# An antibody Fv against a DUF5666 domain

The starting design is an antibody Fv that sits across several strands, two short helices and nearby loops of its target, a DUF5666 domain-containing protein from unclassified Acidobacteriota.

Target: MLGEVVSVDPAGHTFTIKETVKGGEAKEVMFTFDEKGKVMVAGKPGRLEDLKAGDSVTVRYTEKDGNKVAQDLHVAKPAAAKAASK

Starting design: VH: EVQLVESGGGLVQPGGSLRLSCAASGFSFGANSFHWVRQAPGKGLEWVAKILLIFGYTYYADSVKGRFTISADTSKNTAYLQMNSLRAEDTAVYYCSRHVRLSPSKQERYWGQGTLVTVSS VL: DIQMTQSPSSLSASVGDRVTITCRASQDIGNYLAWYQQKPGKAPKLLIYSTSRLASGVPSRFSGSRSGTDFTLTISSLQPEDFATYYCQQYYSPSWVTFGQGTKVEIK

Structure prediction before any mutation:
């Protein structure tokens, strides 16, 4: 699944993305992150807490007990996090 | 309505054991995690332990490792804290807390009322 | 491990005052900081998460901000119900959370 990071809760092991949908409205999708999974940031190993709102991500996931469980995260060049400038 | 209710607190001697329970209700789907947080009389908040329900992964503060065990029963929507080898410094109000997403973009943190554990000879 | 240092430990203020509480993290924690309010004999209540996002039902006189590893809770116009102890909390670490030691806001 390809999308943009909306929010992250590292201590709660969750994150939400806005899914990129062809010709459709973006939908927000929540994932539970398996800490044994892989996070790659610009081709280098990273962690869930390295995600920022606005980052473009590709998520490989499975379903378990009605939850989307993220197994792999690939962050394409992080979007600049907005400072509280406005 | 979301509620967390702690129970199992009381007076115990040093070296004794207690089991705390945190019963959750009003959640349509299991929370991502249950946390135990304690507060000694007149002191600040101290995180104790958490469990990730979906994986069963457990995490502990160094001050309680090897003595406390967190567990959960998902069929009862209840978390537990087994406290062994209790010490005077474990005297505190024990709160359970739950990190929950009410919607994909909205985080909430719910807290129970607390249960008092007193460790005294 | 991540240390959270709050200042001041206590303050005295009058209704209507602007109150500022600071919390410093011992390392970069991004925006993964929450603020809690606690009244005597009550459980903590979440005020702010993600540095500046208000939790449900929290009045707009509360705000949060960040400069590097320094985080600020501001109450723009103190109300009688705001006399309480305030805690910051990092949730950057997936393994555990850390609270600041607390700031007691008292009637002047």
């Amino acid at each position: 699944m390809l999308g943009e990071v909306v929010s992250v809760d590292p201590a709660g092991h969750t994150f939400t993305i806005k899914e990129t949908v062809k010709g459709g409205e973006a939908k927000e999708v929540m994932f539970t992150f398996d800490e044994k999974g892989k996070v790659m940031v610009a081709g280098k190993p990273g962690r869930l807490e390295d995600l920022k709102a606005g980052d473009s991500v590709t998520v490989r996931y499975t379903e378990k007990d009605g939850n989307k469980v993220a197994q792999d995260l690939h962050v394409a060049k992080p979007a600049a996090a907005k400072a509280a400038s406005k | 309505e979301v509620q967390l209710v702690e129970s199992g607190g009381g007076l115990v001697q040093p070296g004794g054991s207690l089991r705390l329970s945190c019963a959750a209700s009003g959640f349509s789907f299991g929370a991502n995690s249950f946390h135990w947080v304690r507060q000694a009389p007149g002191k600040g908040l101290e995180w104790v332990a958490k469990i990730l329900l979906i994986f069963g992964y457990t995490y502990y503060a160094d001050s309680v490792k090897g003595r406390f065990t967190i567990s959960a029963d998902t069929s009862k929507n209840t978390a537990y804290l087994q406290m062994n080898s209790l010490r005077a410094e474990d005297t505190a109000v024990y709160y359970c807390s739950r990190h929950v997403r009410l919607s994909p973009s909205k985080q909430e943190r719910y807290w129970g009322q607390g249960t008092l554990v007193t460790v005294s000879s | 491990d991540i240390q959270m240092t709050q200042s001041p430990s206590s303050l005295s203020a009058s209704v209507g005052d602007r109150v500022t509480i600071t919390c410093r993290a011992s390392q970069d924690i991004g925006n993964y900081l929450a603020w809690y309010q606690q009244k005597p004999g009550k459980a903590p209540k979440l005020l702010i998460y993600s540095t500046s996002r208000l939790a449900s039902g929290v009045p707009s006189r509360f705000s949060g901000s960040r400069s590097g590893t320094d985080f600020t809770l501001t109450i723009s116009s103190l109300q009688p119900e705001d006399f309480a102890t305030y805690y910051c909390q990092q949730y950057y670490s997936p393994s555990w959370v850390t609270f600041g030691q607390g700031t007691k806001v008292e009637i002047k």

Numbering is sequential along each chain. Heavy-chain CDR-H2 covers target H13, T32 to K36, K64, N67 and V69, while CDR-H3 reaches the strands bearing target S7, D9, T14, T16, E28 and M30. The light chain rests around target P10 and E49.

Every structure and outcome here is computed rather than measured. Each design is made from, and compared with, the best so far, called the incumbent.

## Design 1

Q: The swaps are heavy-chain F55V/R109W and light-chain S93G/P94Y. Heavy-chain F55 covers target T32, F33, D34 and V69, and R109 grazes target D9. Light-chain S93 grazes target A11, and P94 meets target H13 and E49. In the computational model, does the complex tighten or loosen?

A: It loosens, and no reliable pose emerges. Valine may be too small for its patch, or tyrosine may unsettle a proline-shaped loop.

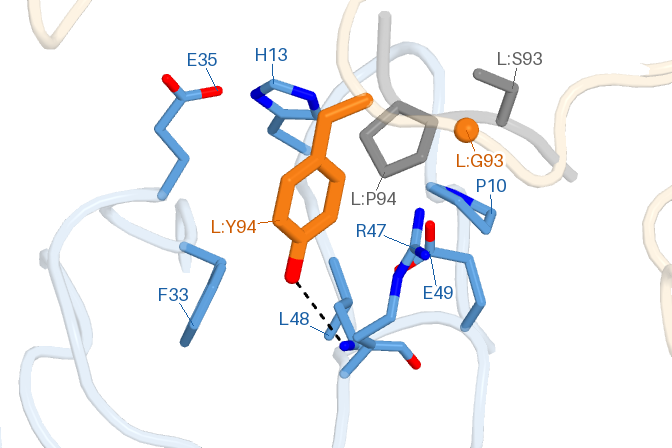
Light-chain S93G/P94Y near target P10, H13 and E49, with old side chains gray, new ones orange and target residues blue. The close-ups each come from a single predicted structure, whose polar contacts are dashed; the text follows the consensus of the predictions, so the two can differ.

## Design 2

Q: Heavy-chain I54 lies against target K64 and N67, and the backbone of light-chain P94 hydrogen-bonds to target H13. Is predicted binding lower or higher after heavy-chain I54Y and light-chain P94H?

A: Lower. The placement is uncertain, but replacing this proline again accompanies a loss, suggesting that its rigidity helps.

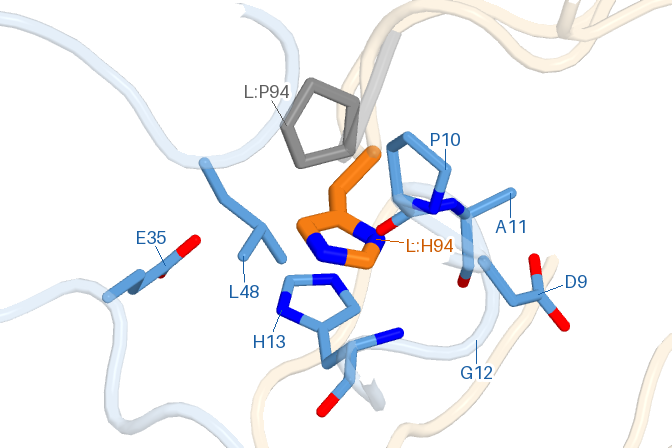
Light-chain P94H, laid onto the incumbent's pose, near target A11, H13 and L48.

## Design 3

Q: The swaps are heavy-chain N32T/R101M/S105K and light-chain Y32R. Heavy-chain N32 has no lasting contact, R101 hydrogen-bonds to target S7 and T14, and S105 to target E28. Light-chain Y32 lies against target V8, P10 and E49. What is the predicted effect on binding?

A: Negative. The new contacts cannot be read reliably. Flexible, charged arginine may be a poor substitute for a ring on nonpolar target V8 and P10.

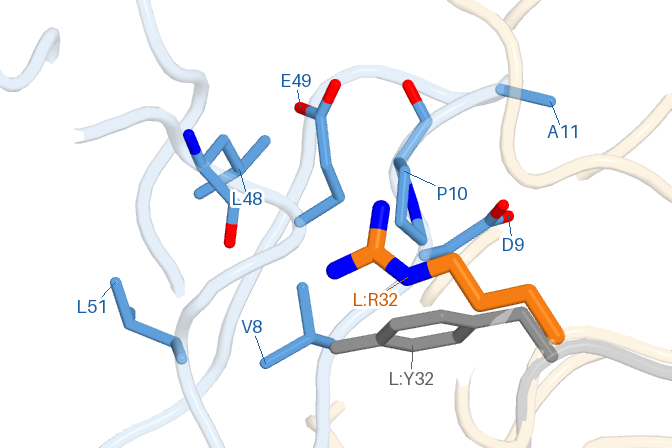
Light-chain Y32R, laid onto the incumbent's pose, near target V8, P10 and E49.

## Design 4

Q: Heavy-chain S105 hydrogen-bonds to target E28, and light-chain Y32 to the backbone of target L51. Is the variant with heavy-chain S105E and light-chain Y32D predicted to bind more strongly?

A: No, it appears to bind more weakly. Its pose is unresolved, but the added acids could repel target E28 and E49.

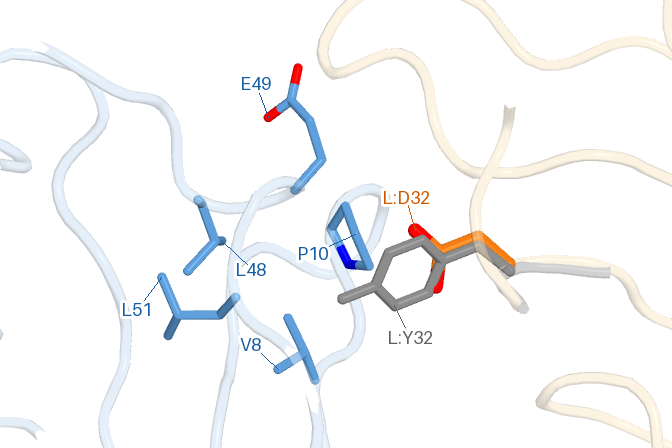
Light-chain Y32D, laid onto the incumbent's pose, near target P10, E49 and L51.

## Design 5

Q: Heavy-chain I54 touches target K64 and N67, while heavy-chain R101 meets target S7, T14 and M30. Does I54Y/R101K tighten or loosen the modelled complex?

A: It loosens it, leaving no dependable pose. Lysine keeps the positive charge, so shape may be the problem. The bulky tyrosine, shared with design 2, is one suspect.

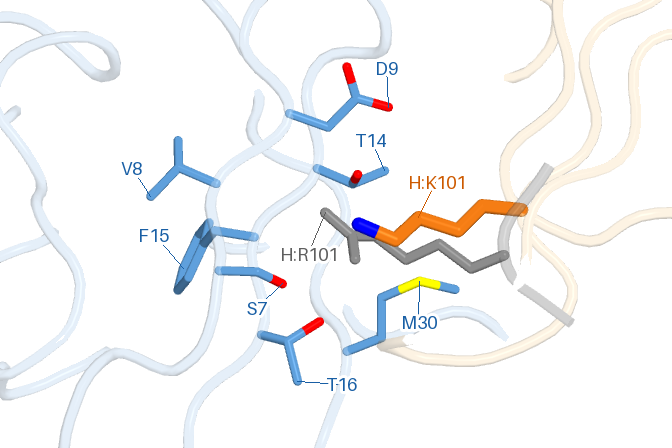
Heavy-chain R101K near target S7, T14 and M30.

## Design 6

Q: Heavy-chain L52 leans on target H13, and heavy-chain R101 on target M30. Is computed binding lower or higher after L52F/R101L?

A: Lower. The model cannot place the Fv with confidence. Phenylalanine may crowd target H13, or leucine may suit the hydroxyls of target S7 and T14 poorly.

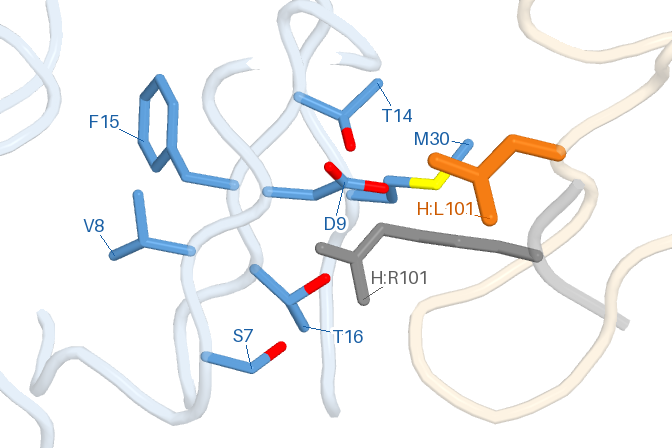
Heavy-chain R101L near target S7, T14 and M30.

## Design 7

Q: Heavy-chain S33 skims target G12, and heavy-chain R101 hydrogen-bonds to target S7 and T14. What is the predicted effect of S33P/R101Q on binding?

A: Positive. This becomes the incumbent. Heavy-chain P33 settles against target G12, and Q101 stays on target M30. Arginine's hydrogen bonds disappear, as does the bond from heavy-chain P104 to target T16. Closer packing or a stiffer CDR-H1 may outweigh those losses, though neither swap is tested alone.

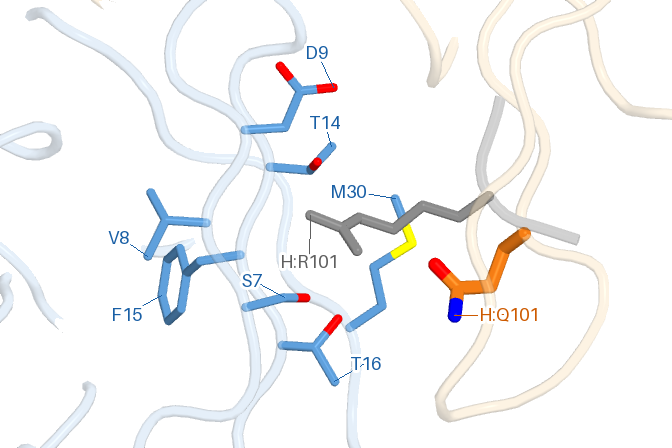
Heavy-chain R101Q near target T14, T16 and M30.

## Design 8

Q: Heavy-chain Y57 and Y59 hydrogen-bond to target D34 and E35 respectively, while light-chain Y32 and Y91 both press on target P10. Is the variant with heavy-chain Y57D/Y59N and light-chain Y32V/Y91L predicted to bind more strongly?

A: No, it appears to bind far more weakly, with no trustworthy pose. Removing these rings probably strips away broad packing, and aspartate brings negative charge toward an acidic loop.

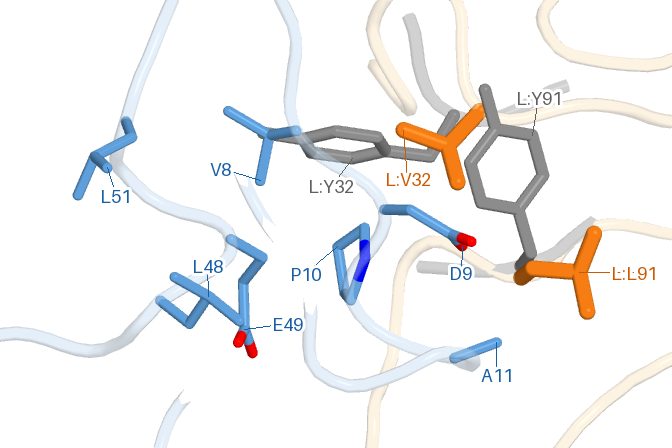
Light-chain Y32V/Y91L near target V8, D9 and P10.

## Design 9

Q: In the incumbent, heavy-chain Q107 only brushes target D9, and light-chain R53 grazes target V6. Do heavy-chain Q107S and light-chain R53N tighten or loosen the modelled complex?

A: They loosen it. Serine still brushes target D9, and asparagine has no stable contact. Heavy-chain K50 loses its bond to target A11, and light-chain Y32 lets go of target V8 and L51, but CDR-H3 gains contacts with target G12, T14 and T16. These mixed changes do not clearly explain the result.

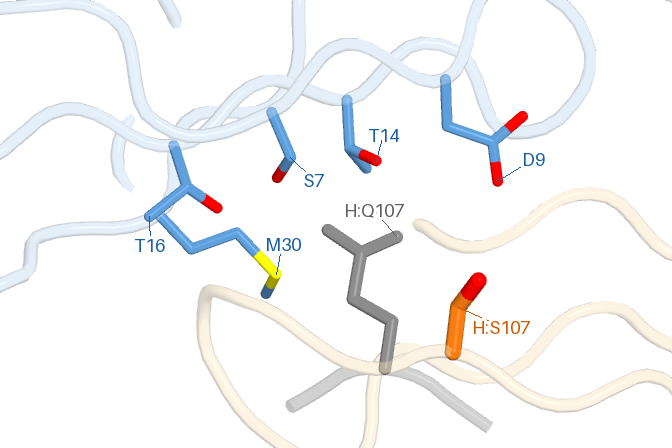
Heavy-chain Q107S near target S7 and D9.

## Design 10

Q: Heavy-chain F34 and L53 make no sustained contact, I54 touches target K64 and N67, and F55 covers target T32, F33, D34 and V69. Is predicted binding lower or higher after heavy-chain F34I/L53S/I54L/F55L?

A: Higher, and all four swaps carry forward. Heavy-chain L54 keeps the old contacts and adds target T32, while L55 retains only target D34 and V69. The leucines may share this surface more comfortably, or the other swaps may help indirectly by adjusting the loops.

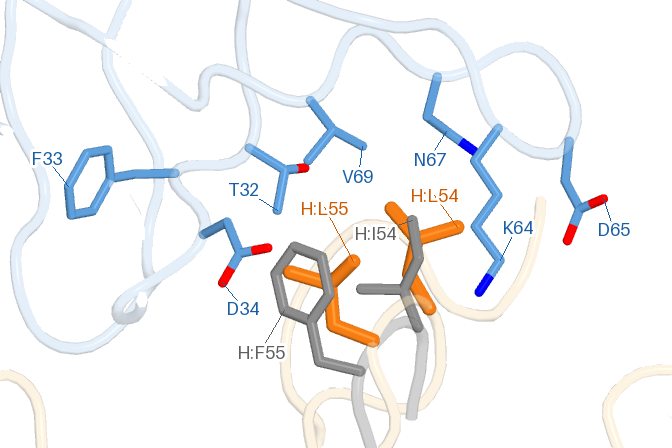
Heavy-chain I54L/F55L near target T32, D34, K64 and V69.

## Design 11

Q: The swaps are heavy-chain A31L/Y59L/P104E and light-chain Y91N. The backbone of heavy-chain A31 bonds to target T32, Y59 meets target H13 and E35, and P104 touches target V6 and E28. Light-chain Y91 covers target D9 and P10. What is the predicted effect on binding?

A: Strongly negative. No clear pose emerges. Glutamate may repel target E28, and losing the tyrosines probably costs packing.

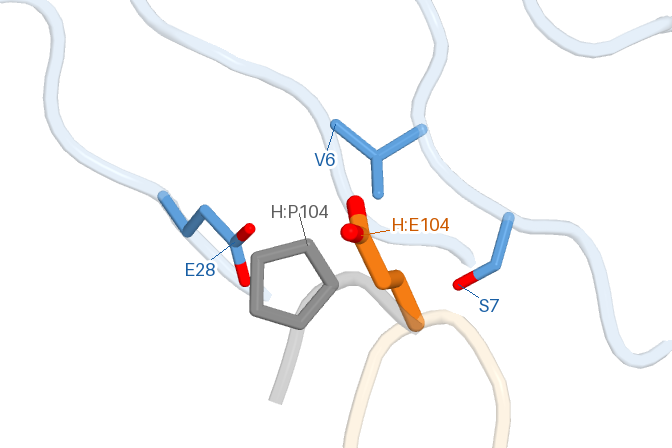
Heavy-chain P104E near target V6, S7 and E28.

## Design 12

Q: Heavy-chain N32 just reaches target T14, and heavy-chain P104 rests on target V6 and E28. Is the N32Y/P104A variant predicted to bind more strongly?

A: Yes, it appears to, and it becomes the incumbent. Heavy-chain Y32 lies over target T14 and M30. Heavy-chain A104 keeps proline's contacts and adds packing and a backbone hydrogen bond with target T16. Heavy-chain S28, L54 and Y57 gain contacts with target N67, D65 and D34 respectively. The ring plausibly fills unused surface, while alanine may let CDR-H3 settle closer.

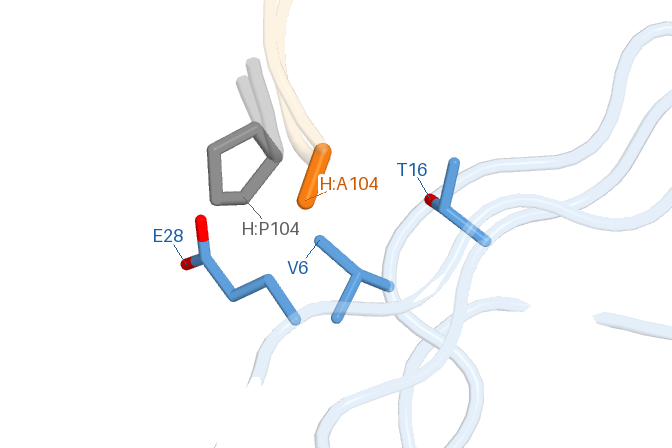
Heavy-chain P104A near target V6, T16 and E28.

## Design 13

Q: Heavy-chain H99 hydrogen-bonds to target D9, and heavy-chain Q107 now bonds to target S7 and the backbone of target V8. Does H99S/Q107I tighten or loosen the modelled complex?

A: It loosens it. Both replacements merely graze target D9, and CDR-H3 loses contacts with target T16. Serine is probably too short to reach, and isoleucine's side chain cannot hydrogen-bond.

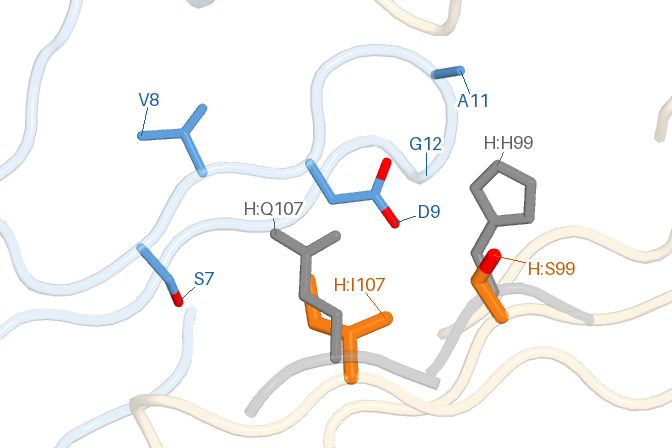
Heavy-chain H99S/Q107I near target S7, V8 and D9.

## Design 14

Q: Heavy-chain Y59 meets target H13 and E35, while light-chain Y92 hydrogen-bonds to target R47 and leans on target E49. Is predicted binding lower or higher after heavy-chain Y59S and light-chain Y92D?

A: Lower. Serine falls out of contact, and aspartate sits close to the like charge of target E49. Heavy-chain K50 loses contacts at target A11 and H13, although other heavy-chain residues gain some there. Lost packing and repulsion are both plausible causes.

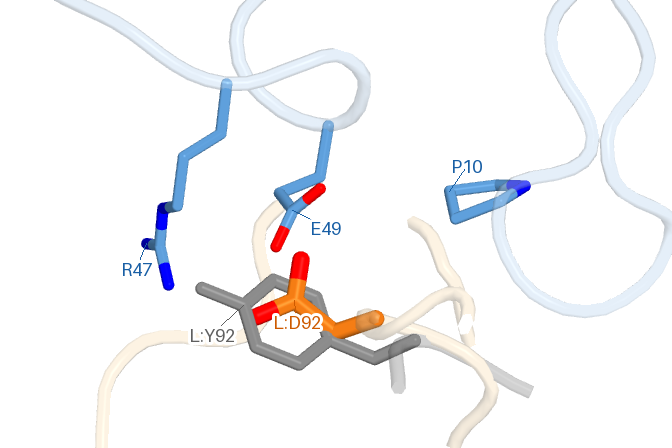
Light-chain Y92D near target P10, R47 and E49.

## Design 15

Q: Heavy-chain L52 touches target H13 and T32, and heavy-chain Q107 engages target S7, V8 and D9. What is the predicted effect of L52F/Q107A on binding?

A: Strongly negative. Phenylalanine keeps leucine's partners, but alanine loses touch, and contacts with target T16, D34 and N67 lapse elsewhere. Losing glutamine's hydrogen bonds is a likely cost, though phenylalanine, also present in design 6, may contribute.

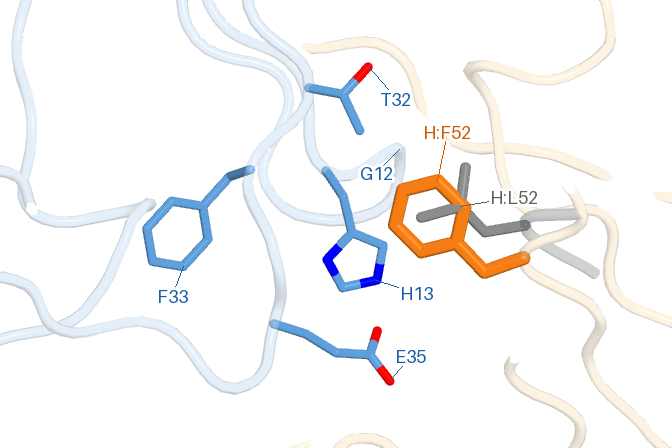
Heavy-chain L52F near target H13 and T32.

## Design 16

Q: Heavy-chain A31 rests on target N67, and heavy-chain Q107 hydrogen-bonds to target S7 and V8. Is the A31N/Q107Y variant predicted to bind more strongly?

A: No, it appears to bind more weakly. Heavy-chain N31 bonds to target T32 and N67, while tyrosine trades glutamine's bonds for one to target D9. Heavy-chain S28, L54 and Q101 lose contacts with target N67, D65 and T16 respectively. The ring may fit this strand less well than a slender amide.

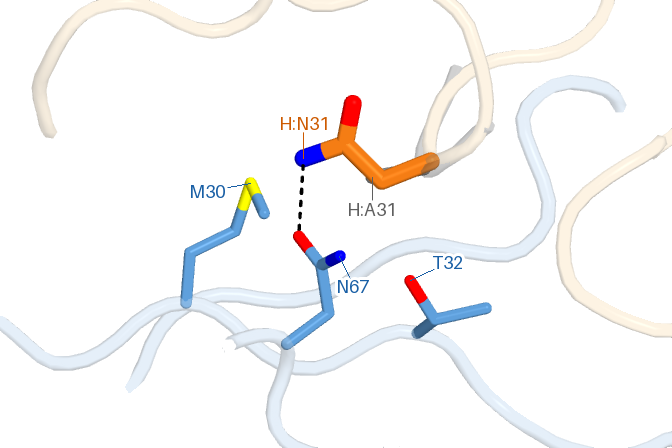
Heavy-chain A31N near target M30, T32 and N67.

## Design 17

Q: Heavy-chain Q101 lies against target T16 and M30, and light-chain Y32 engages target V8, P10, E49 and L51. Do heavy-chain Q101H and light-chain Y32S tighten or loosen the modelled complex?

A: They loosen it greatly. Histidine hydrogen-bonds to target S7 and T16, but serine only skims target V8 and P10. Among other shifts, heavy-chain Y32 leaves target T14. Losing the light-chain ring probably outweighs the new bonds, consistent with every other design that replaces it.

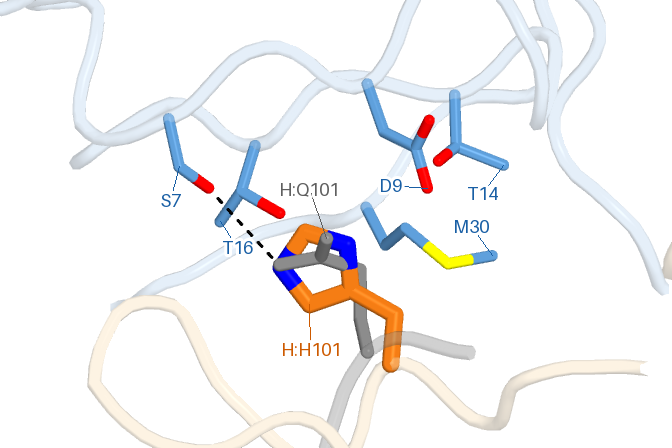
Heavy-chain Q101H near target S7, T16 and M30.

## What the target wants

The overall best is design 12, predicted to bind far better than the start and modelled with a confident interface. It carries heavy-chain N32Y/S33P/F34I/L53S/I54L/F55L/R101Q/P104A and the original light chain.

Final design: VH: EVQLVESGGGLVQPGGSLRLSCAASGFSFGAYPIHWVRQAPGKGLEWVAKILSLLGYTYYADSVKGRFTISADTSKNTAYLQMNSLRAEDTAVYYCSRHVQLSASKQERYWGQGTLVTVSS VL: DIQMTQSPSSLSASVGDRVTITCRASQDIGNYLAWYQQKPGKAPKLLIYSTSRLASGVPSRFSGSRSGTDFTLTISSLQPEDFATYYCQQYYSPSWVTFGQGTKVEIK

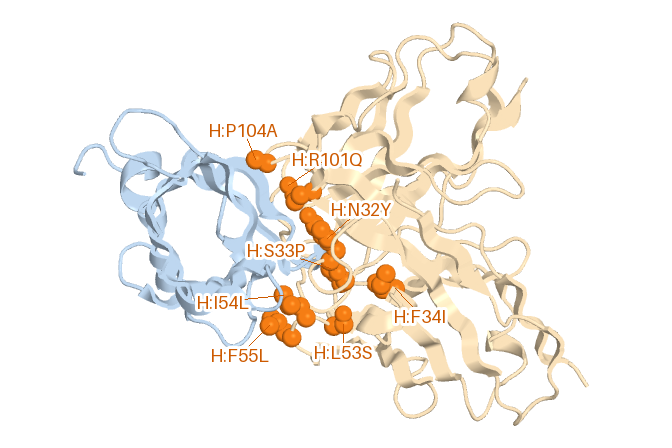
The whole final complex, with the target pale blue, the binder pale orange and side chains that differ from the start as orange spheres.

Because the swaps come in groups, preferences at single positions are inferences. The predictions favor tyrosines, which offer both broad packing and a hydroxyl: light-chain Y32, Y91 and Y92 around target P10 and E49, heavy-chain Y57 and Y59 along target D34 to K36, and heavy-chain Y32 over target T14 and M30.

Along target S7 to D9, they favor polar side chains long enough to hydrogen-bond, as in heavy-chain H99 and Q107, with neutral heavy-chain Q101 against target M30. Leucines suit heavy-chain 52, 54 and 55, and alanine suits heavy-chain 104. Prolines fit heavy-chain 33 beside target G12 and light-chain 94 beside target H13.

The predictions disfavor acids facing target E28, D34 or E49, aromatic rings at heavy-chain 52 or 54, and replacing heavy-chain Q107 or the interface tyrosines.